# Fitting a helical minibinder to a CoA-binding domain protein

The target is a bacterial CoA-binding domain protein: MFGAIGRRLDDEEMRRILAQCKAIAIVGLSPRAERDSNMVARYLQGAGYQIIPINPAEESILGQRCYPDLLSVPQHIDIVDVFRRPDAVGPIASQAVACGAGALWLQLGVSNQPAEDQARAAGLAVISDSCIKVEHMRLLGRANDALL

The starting design is a minibinder of 93 residues: MEAERRFRRLPRNPEFLQPEFRAYWRRRFRKLERVFEAGIREFERRLEAAAGDEEESERLLEQLRFYLEARKLSREGKRRFLRFFREIEEERR

Here is the predicted structure of the unmutated complex.
């Protein structure tokens, strides 16, 4: 299952990924409530996703056990959501591929074109420089409102 | 400020103790290994087909190296997982 290098996701593909996702590993999740990573994690948890914090310095965040890296997580990960500096993305992308994740999601201000291209070539869906909370609200939130 | 990272061992929760959990992960690692082997063979084939195109060959080689690294990491994850279960079983004897 080898994808074409450089393809970007459209809204329908992104919506499908978010709608089918159950578990999101958040690399760089902070325990501080005012940090963007924590606010995004709270939103996703409230939206029904299982949050898996990747943070070597903490025992738990938002009621969830922390793991020091992706290779230590003892369950399937659908999305690897990344709040780290761009120069950390290469190793994170390699680990996401190695653990069989379905998607790599790089948050606002996070991009690394070589690592993104490599992850896409390995079959992962890749989103970059985008807030997963904002996209979830845009793509899935209106459907719920319209239903009622 | 990369202080010594504090790594914790895998949690010893009841789910990890179930035989079905271990069997599931062994199957998953075998599946991933087969996927990586097939992918490496495909990128090697593309590299051979790109002979004479230095720019494309370099791109394909970088992608092949990345995929080889991912397989290496997957194998390391498997070894950590199996060692963890061996240690649990030895502690329970």
């Amino acid at each position: 299952m080898f994808g074409a290098i450089g393809r970007r996701l459209d809204d329908e593909e992104m919506r499908r990924i978010l709608a089918q996702c159950k578990a999101i590993a958040i690399v760089g999740l902070s325990p501080r409530a005012e940090r963007d990573s924590n606010m995004v994690a709270r939103y996703l948890q409230g939206a029904g996703y299982q949050i898996i914090p990747i943070n070597p310095a903490e025992e738990s965040i938002l009621g969830q056990r922390c793991y020091p890296d992706l290779l230590s997580v003892p369950q399937h990960i659908d999305i690897v959501d990344v709040f780290r500096r761009p120069d950390a993305v290469g190793p994170i992308a390699s680990q996401a591929v190695a653990c069989g994740a379905g998607a790599l999601w790089l948050q606002l201000g996070v991009s690394n074109q070589p690592a993104e291209d490599q992850a896409r070539a390995a079959g992962l869906a890749v989103i970059s420089d985008s807030c997963i909370k904002v996209e979830h609200m845009r793509l899935l939130g209106r459907a719920n409102d319209a239903l009622l | 400020m990369e202080a010594e990272r504090r790594f914790r061992r895998l949690p010893r929760n009841p789910e990890f103790l179930q035989p079905e959990f271990r069997a599931y992960w062994r199957r998953r690692f075998r599946k991933l290994e087969r996927v990586f082997e097939a992918g490496i063979r495909e990128f090697e084939r593309r590299l051979e087909a790109a002979a004479g195109d230095e720019e494309e060959s370099e791109r394909l080689l970088e992608q092949l190296r990345f995929y080889l690294e991912a397989r290496k990491l997957s194998r390391e994850g498997k070894r950590r997982f199996l060692r963890f279960f061996r240690e649990i079983e030895e502690e329970r004897r």

The site on the target combines helical surfaces, around Leu71, from Gly90 to Cys99 and from Asp117 to Ala122, with loops that include Val73 to His76 and Gly100. Many of its side chains are small or nonpolar.

All structures and outcomes here are model predictions, untested by experiment. Each round introduces mutations into the template, the best design up to that point.

## The helical framework and position 66

Round 1 combines Phe66→Met and Arg80→Asn, both in the binder's third helix. When they are introduced into the starting design, predicted binding is weakened. An aromatic ring becomes a flexible thioether, and a long cation becomes a short amide. Neither the starting design nor the variant can be placed reliably on the target, so no particular contact explains the loss.

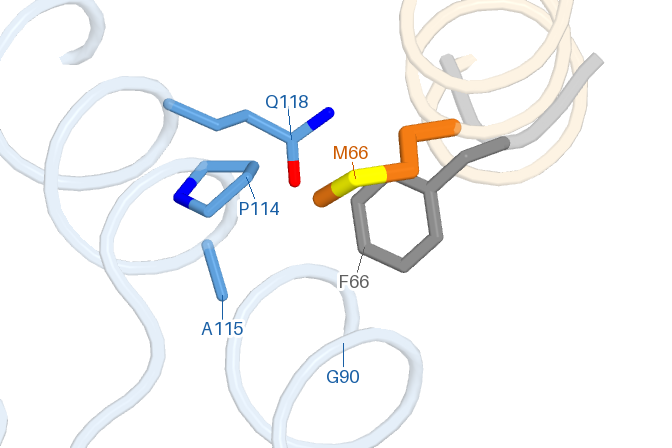
Phe66→Met near target Gly90, Pro114, Ala115 and Gln118, with the old binder laid onto the new pose, the old side chain gray, the new one orange and target residues blue. Each close-up shows one of several predicted models, with close polar atoms joined by dashes; some don't hold up in repeat predictions, and the text doesn't count them.

Round 2 pairs Leu32→Glu in the second helix with Arg59→Tyr in the third. Against the target, this variant is predicted to perform worse than the template. One position gains a charge and the other loses one, but the binding mode remains uncertain and the effects cannot be separated.

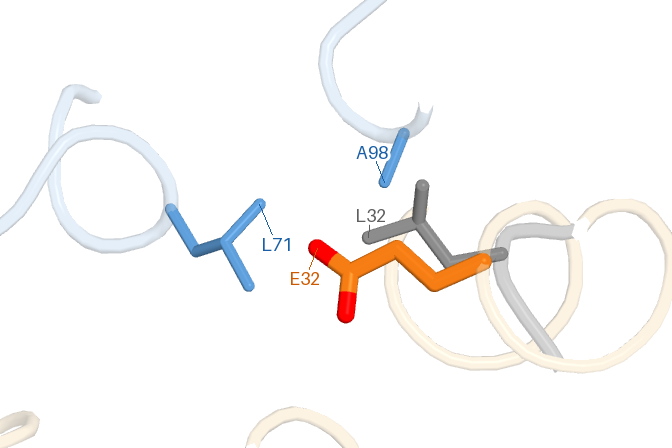
Leu32→Glu near target Leu71 and Ala98, with the old binder laid onto the new pose.

Round 3 makes Phe7→Ile in the first helix along with Phe66→Arg. Under these mutations, computed binding is worse. Losing both rings may remove useful packing surface, though there is no dependable complex in which to check this.

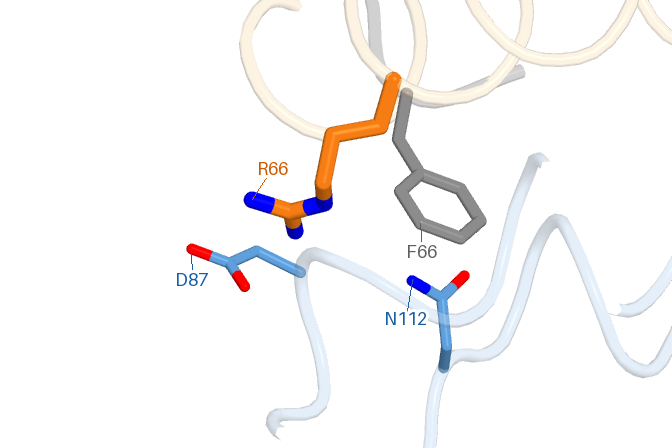
Phe66→Arg near target Asp87 and Asn112, with the old binder superposed on the new pose.

Round 4 brings Arg8→Leu, in the first helix, and Phe66→Tyr. With these installed, the design is expected to be an inferior binder. Tyrosine keeps the ring and adds only a hydroxyl, but this conservative change comes with the loss of a charge elsewhere, and the placement is still unresolved.

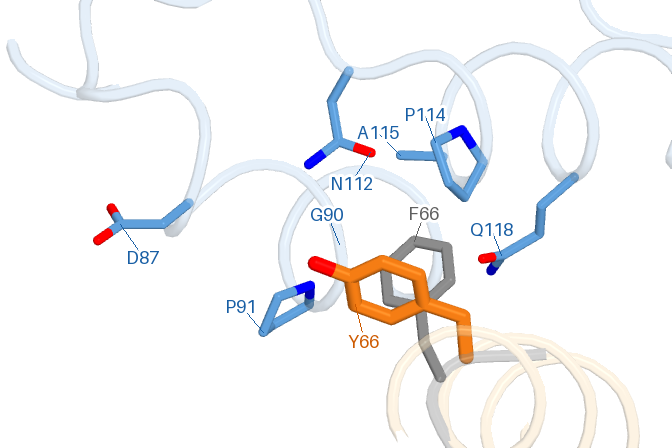
Phe66→Tyr near target Gly90, Pro91, Pro114, Ala115 and Gln118, with the old binder laid onto the new pose.

In round 5, introducing Arg28→Ala in the second helix with Phe66→Asp lowers predicted affinity. Again no reliable pose emerges. Methionine, arginine, tyrosine and aspartate at position 66 have all accompanied losses, which suggests a preference for phenylalanine, although each came with another mutation. The starting design remains the template.

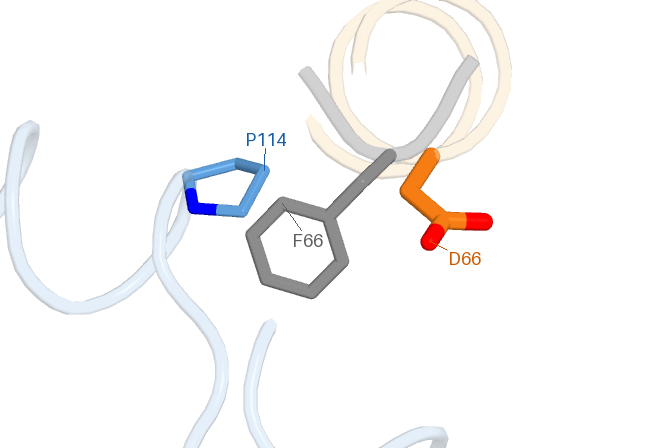
Phe66→Asp near target Pro114, with the old binder superposed on the new pose.

## The third helix around positions 73 and 77

Round 6 makes a single mutation in the third helix, Gly77→Arg. When it enters the template, predicted binding improves greatly, and the binder takes up a well-defined pose. Arg77 packs against target Leu71 and Cys99 and hydrogen-bonds to the backbone of target Val73, Gln75 and Cys99.

Arginine plausibly suits this spot because its aliphatic stem can lie against nonpolar side chains while its guanidinium group reaches backbone carbonyls. It needs no acidic partner for this. Replacing glycine may also steady the helix. The variant becomes the template.

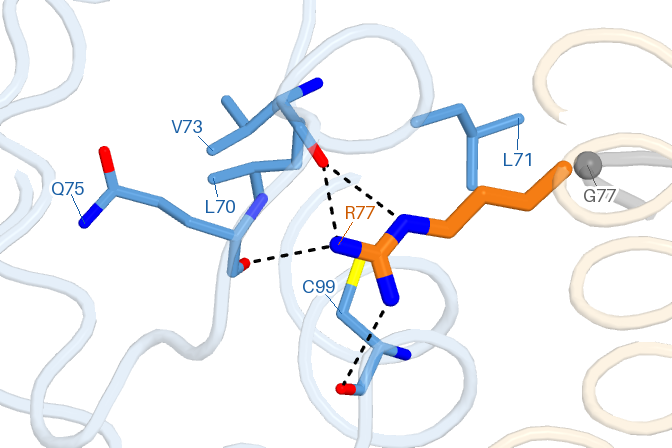
Gly77→Arg with target Leu70, Leu71, Val73, Gln75 and Cys99.

In round 7, the variant carrying Phe7→Met and the third-helix mutation Leu73→Met is predicted to perform far worse than the template. Binder Phe7 rests against target Pro56 and Pro68, whereas Met7 finds no lasting partner. Met73 keeps the leucine's contacts with target Leu71, Ser94, Gln95 and Ala98, but binder Arg80 loses its packing against Leu71. Aromatic rings stack well on proline, so the missing ring is a likely cause, although a poorer fit at position 73 cannot be excluded.

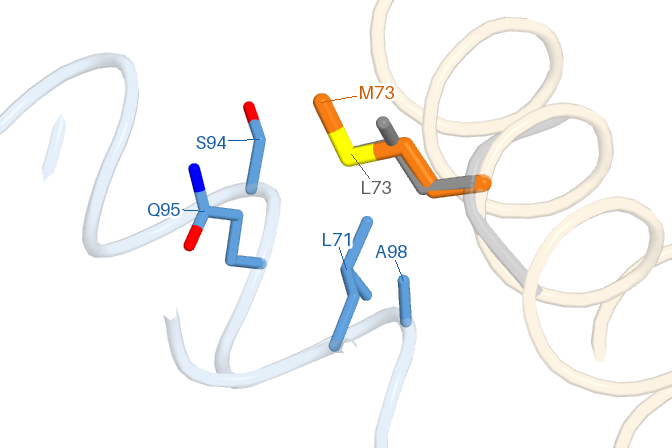
Leu73→Met with target Leu71, Ser94, Gln95 and Ala98.

Round 8 combines Tyr67→Trp and Arg77→Glu on the third helix. Under this pair, modelled binding is far worse. In the template, binder Tyr67 hydrogen-bonds to the backbone of target Ala121 and lies against Ala122, while Arg77 holds the backbone near target Val73. The variant has no dependable pose at all. Glutamate cannot donate hydrogen bonds to carbonyls as arginine does, which probably matters, but the bulkier tryptophan may contribute too.

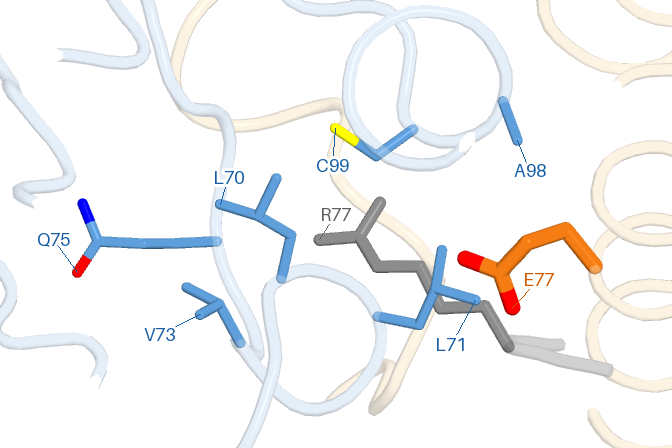
Arg77→Glu with target Leu70, Leu71, Val73, Gln75, Ala98 and Cys99.

## The target loop at Pro74 and His76

Round 9 makes Arg28→Asn and, in the third helix, Leu60→Ser. With both installed, the design is expected to be a roughly equivalent binder. Arg28 hydrogen-bonds to target His76 and the backbone of Gly100, and the shorter asparagine keeps neither contact. Position 60 has no stable contact in either form. The bonds from Arg28 therefore appear to add little, perhaps because water can replace them. The template is kept.

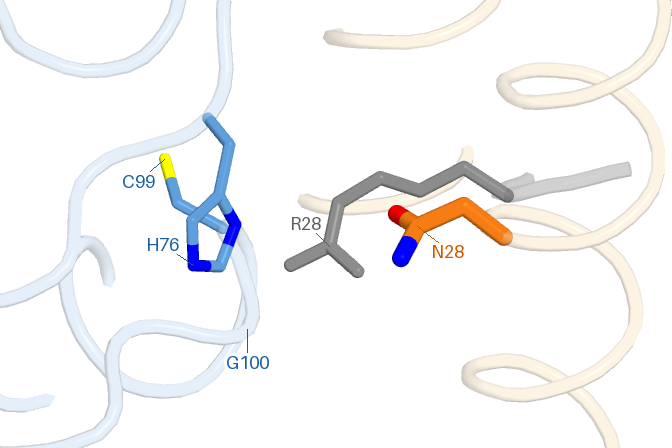
Arg28→Asn with target His76, Cys99 and Gly100.

In round 10, introducing Phe16→Tyr into a binder loop leaves predicted affinity about the same. Phenylalanine packs against target Pro74, which tyrosine only grazes. The pose shifts, separating binder Pro11 from target Tyr67 and binder Glu42 from target Phe2. These contacts seem able to rearrange at little cost, but the hydroxyl brings no evident benefit and is not carried forward.

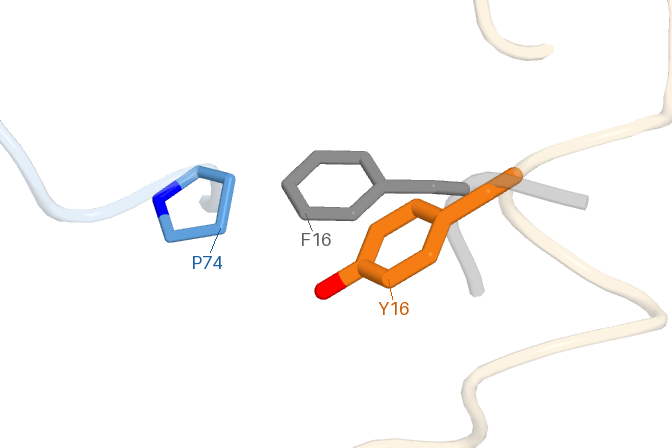
Phe16→Tyr with target Pro74.

## The third helix, toward and away from target Ala98

Round 11 pairs Ala3→Leu in the first helix with Ser74→Phe in the third. When they are introduced, predicted binding improves. Position 3 makes no persistent target contact before or after. Ser74 only brushes target Ala98, whereas Phe74 packs against it. Elsewhere, binder Phe43 gains contact with target Ala121, while binder Phe36 leaves Ala98 and binder Gln63 loses its packing and backbone hydrogen bond with target Gln118.

A small alanine leaves room for a large ring to cover the helix surface, so Phe74 is the likelier contributor, though the round does not isolate it. Both mutations join the template.

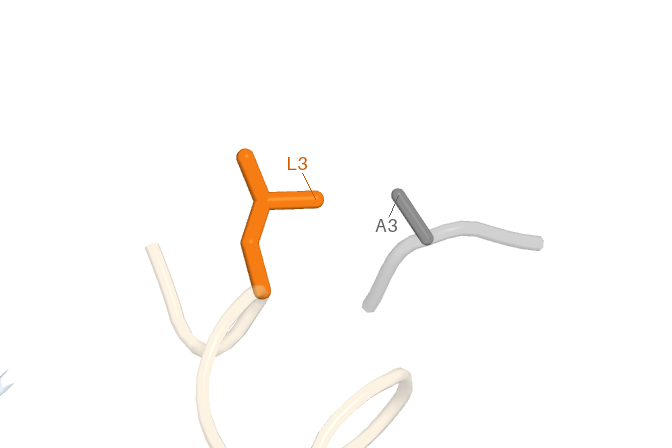
Ala3→Leu, with the old binder laid onto the new pose and no target residue close enough to draw.

In round 12, the Arg65→Glu variant is predicted to perform on par with the template. This third-helix position has no stable target contact with either charge, which probably explains its tolerance. Binder Trp25 gains packing against target Pro74 without a clear overall benefit, and the template stays as it is.

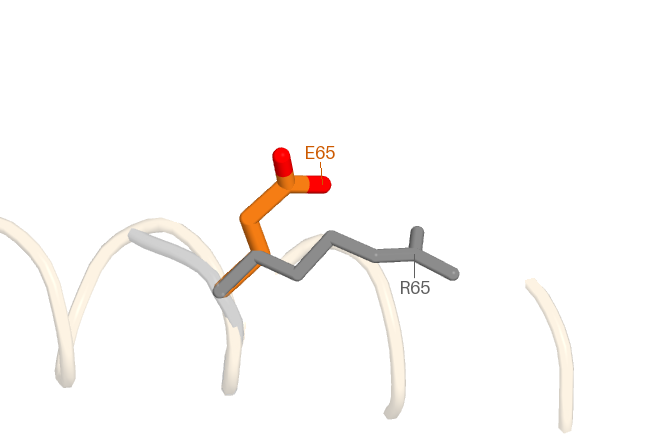
Binder Arg65→Glu, with no target residue close enough to draw.

## The second helix and loop position 10

Round 13 combines Arg28→His with Glu62→Ala in the third helix. Under these mutations, computed binding is essentially unaffected. Histidine gives up the arginine's hydrogen bond and packing with target His76, while position 62 only skims target Gln118 in either form. As in round 9, a visible contact from Arg28 seems dispensable. Neither mutation is retained.

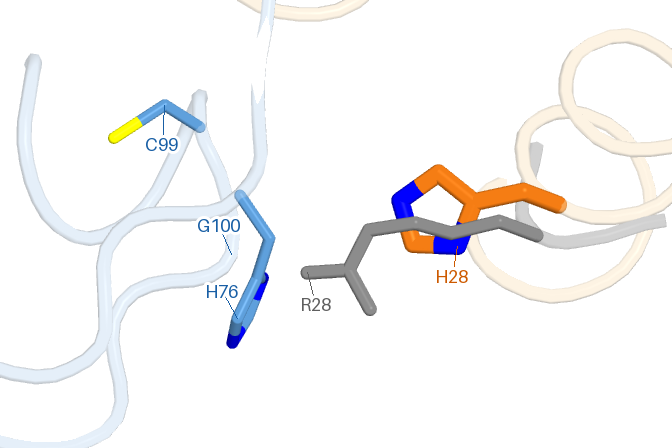
Arg28→His with target His76, Cys99 and Gly100.

Round 14 makes Leu10→Ala in a loop and Val35→Arg in the second helix. With these installed, the design is expected to be a superior binder. Position 10 loses a faint contact with target Ser72, and position 35, previously without a partner, gains a faint one with target Gly100. Such small changes do not explain the gain. Arginine favors a helix more than valine does, but that is only a possible reason. Both mutations are carried forward.

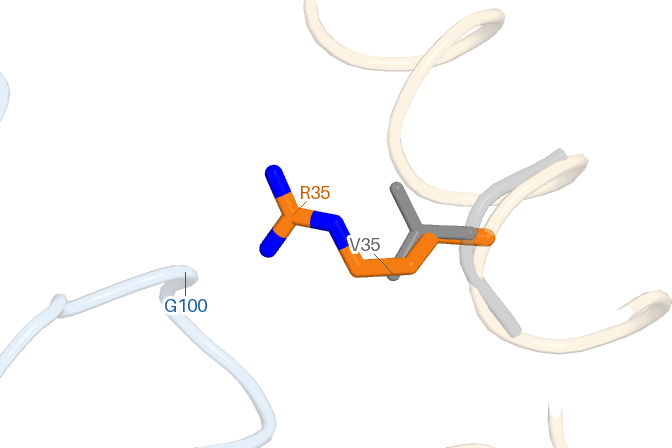
Val35→Arg with target Gly100.

In round 15, introducing Ala10→Ile keeps predicted affinity about where it is. Neither side chain engages the target steadily, so the added nonpolar bulk apparently has nothing there to cover. The template keeps alanine.

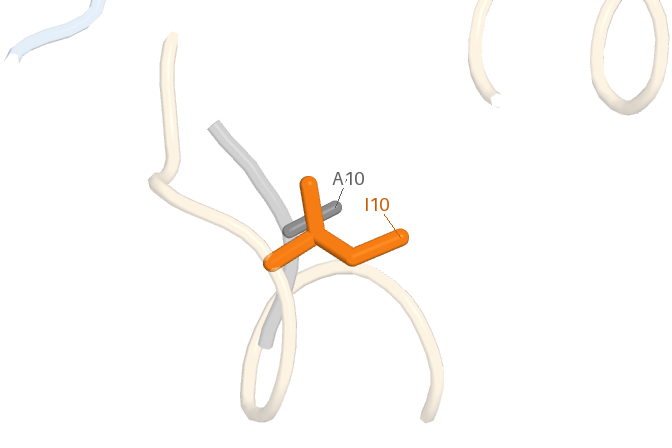
Ala10→Ile, with no target residue near enough to draw.

## The target backbone at Leu71 and Val73

In round 16, when Arg77→Val is introduced into the template, predicted binding is weakened. Here Arg77 hydrogen-bonds to the backbone of target Leu71 and Val73 and packs against Leu71 and Cys99. Valine retains only the Leu71 packing, and binder Phe66 also loses contact with target Ala122. This single mutation suggests that a short nonpolar side chain cannot replace arginine's reach and hydrogen bonding. Arg77 stays.

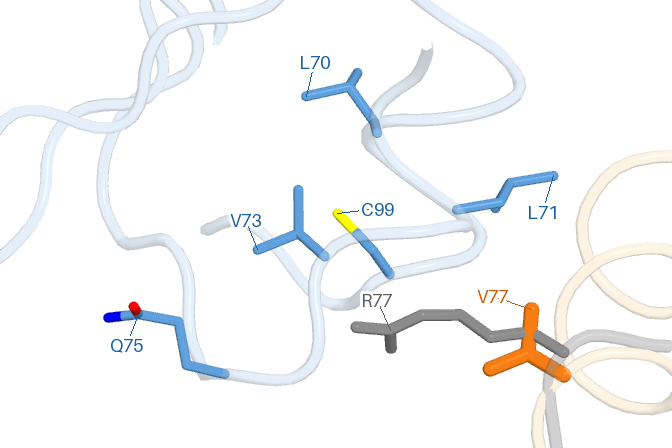
Arg77→Val with target Leu70, Leu71, Val73, Gln75 and Cys99.

## The interface as a whole

The best design is the template from round 14. It carries Ala3→Leu, Leu10→Ala, Val35→Arg, Ser74→Phe and Gly77→Arg, has a confidently modelled interface, and is predicted to bind far better than the starting design.

Its sequence is: MELERRFRRAPRNPEFLQPEFRAYWRRRFRKLERRFEAGIREFERRLEAAAGDEEESERLLEQLRFYLEARKLFRERKRRFLRFFREIEEERR

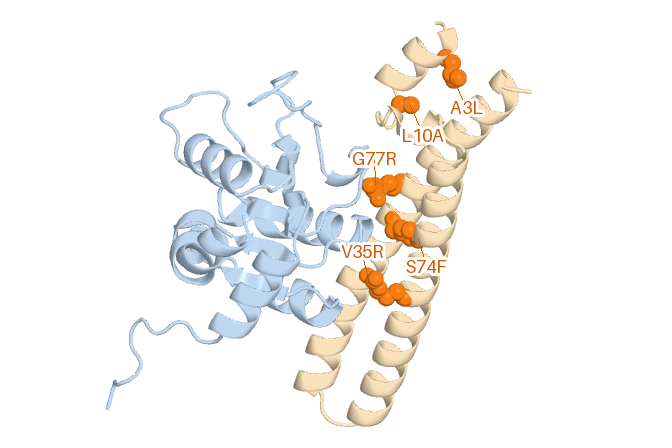
The final complex, with the target pale blue, the binder pale orange and side chains that differ from the start as orange spheres.

The predictions favor, above all, arginine at binder position 77, where a long hydrogen-bond donor can reach the target backbone while lying against Leu71 and Cys99. One helical turn along, binder Arg80 also bonds to the backbone of Leu71.

Around this anchor they favor a largely nonpolar, aromatic face on the third helix. Phe66 covers target Ala93, Ser94, Val97, Gln118 and Ala122, and Leu73 meets target Leu71, Ser94 and Gln95. Binder Gln63, Tyr67, Ala70 and Phe74 rest on target Ala121, Ala122, Val97 and Ala98, respectively. From the second helix, Leu32, Phe36 and Phe43 cover target Gly100, Val97 and Ala121. Target Pro74 is met by the rings of binder Phe16, Trp25 and Phe81, with binder Asn13 bonding to its backbone. Many of these positions were never varied, so their roles rest on the modelled structure alone.

Binder positions 10, 28, 60, 62 and 65 appear tolerant of the changes tried, and position 16 accepts either phenylalanine or tyrosine. The predictions argue against glycine, valine and probably an acidic residue at position 77. Less firmly, since the evidence comes from paired mutations, they also argue against replacing binder Phe7, Leu32, Phe66, Tyr67, Leu73 or Arg80.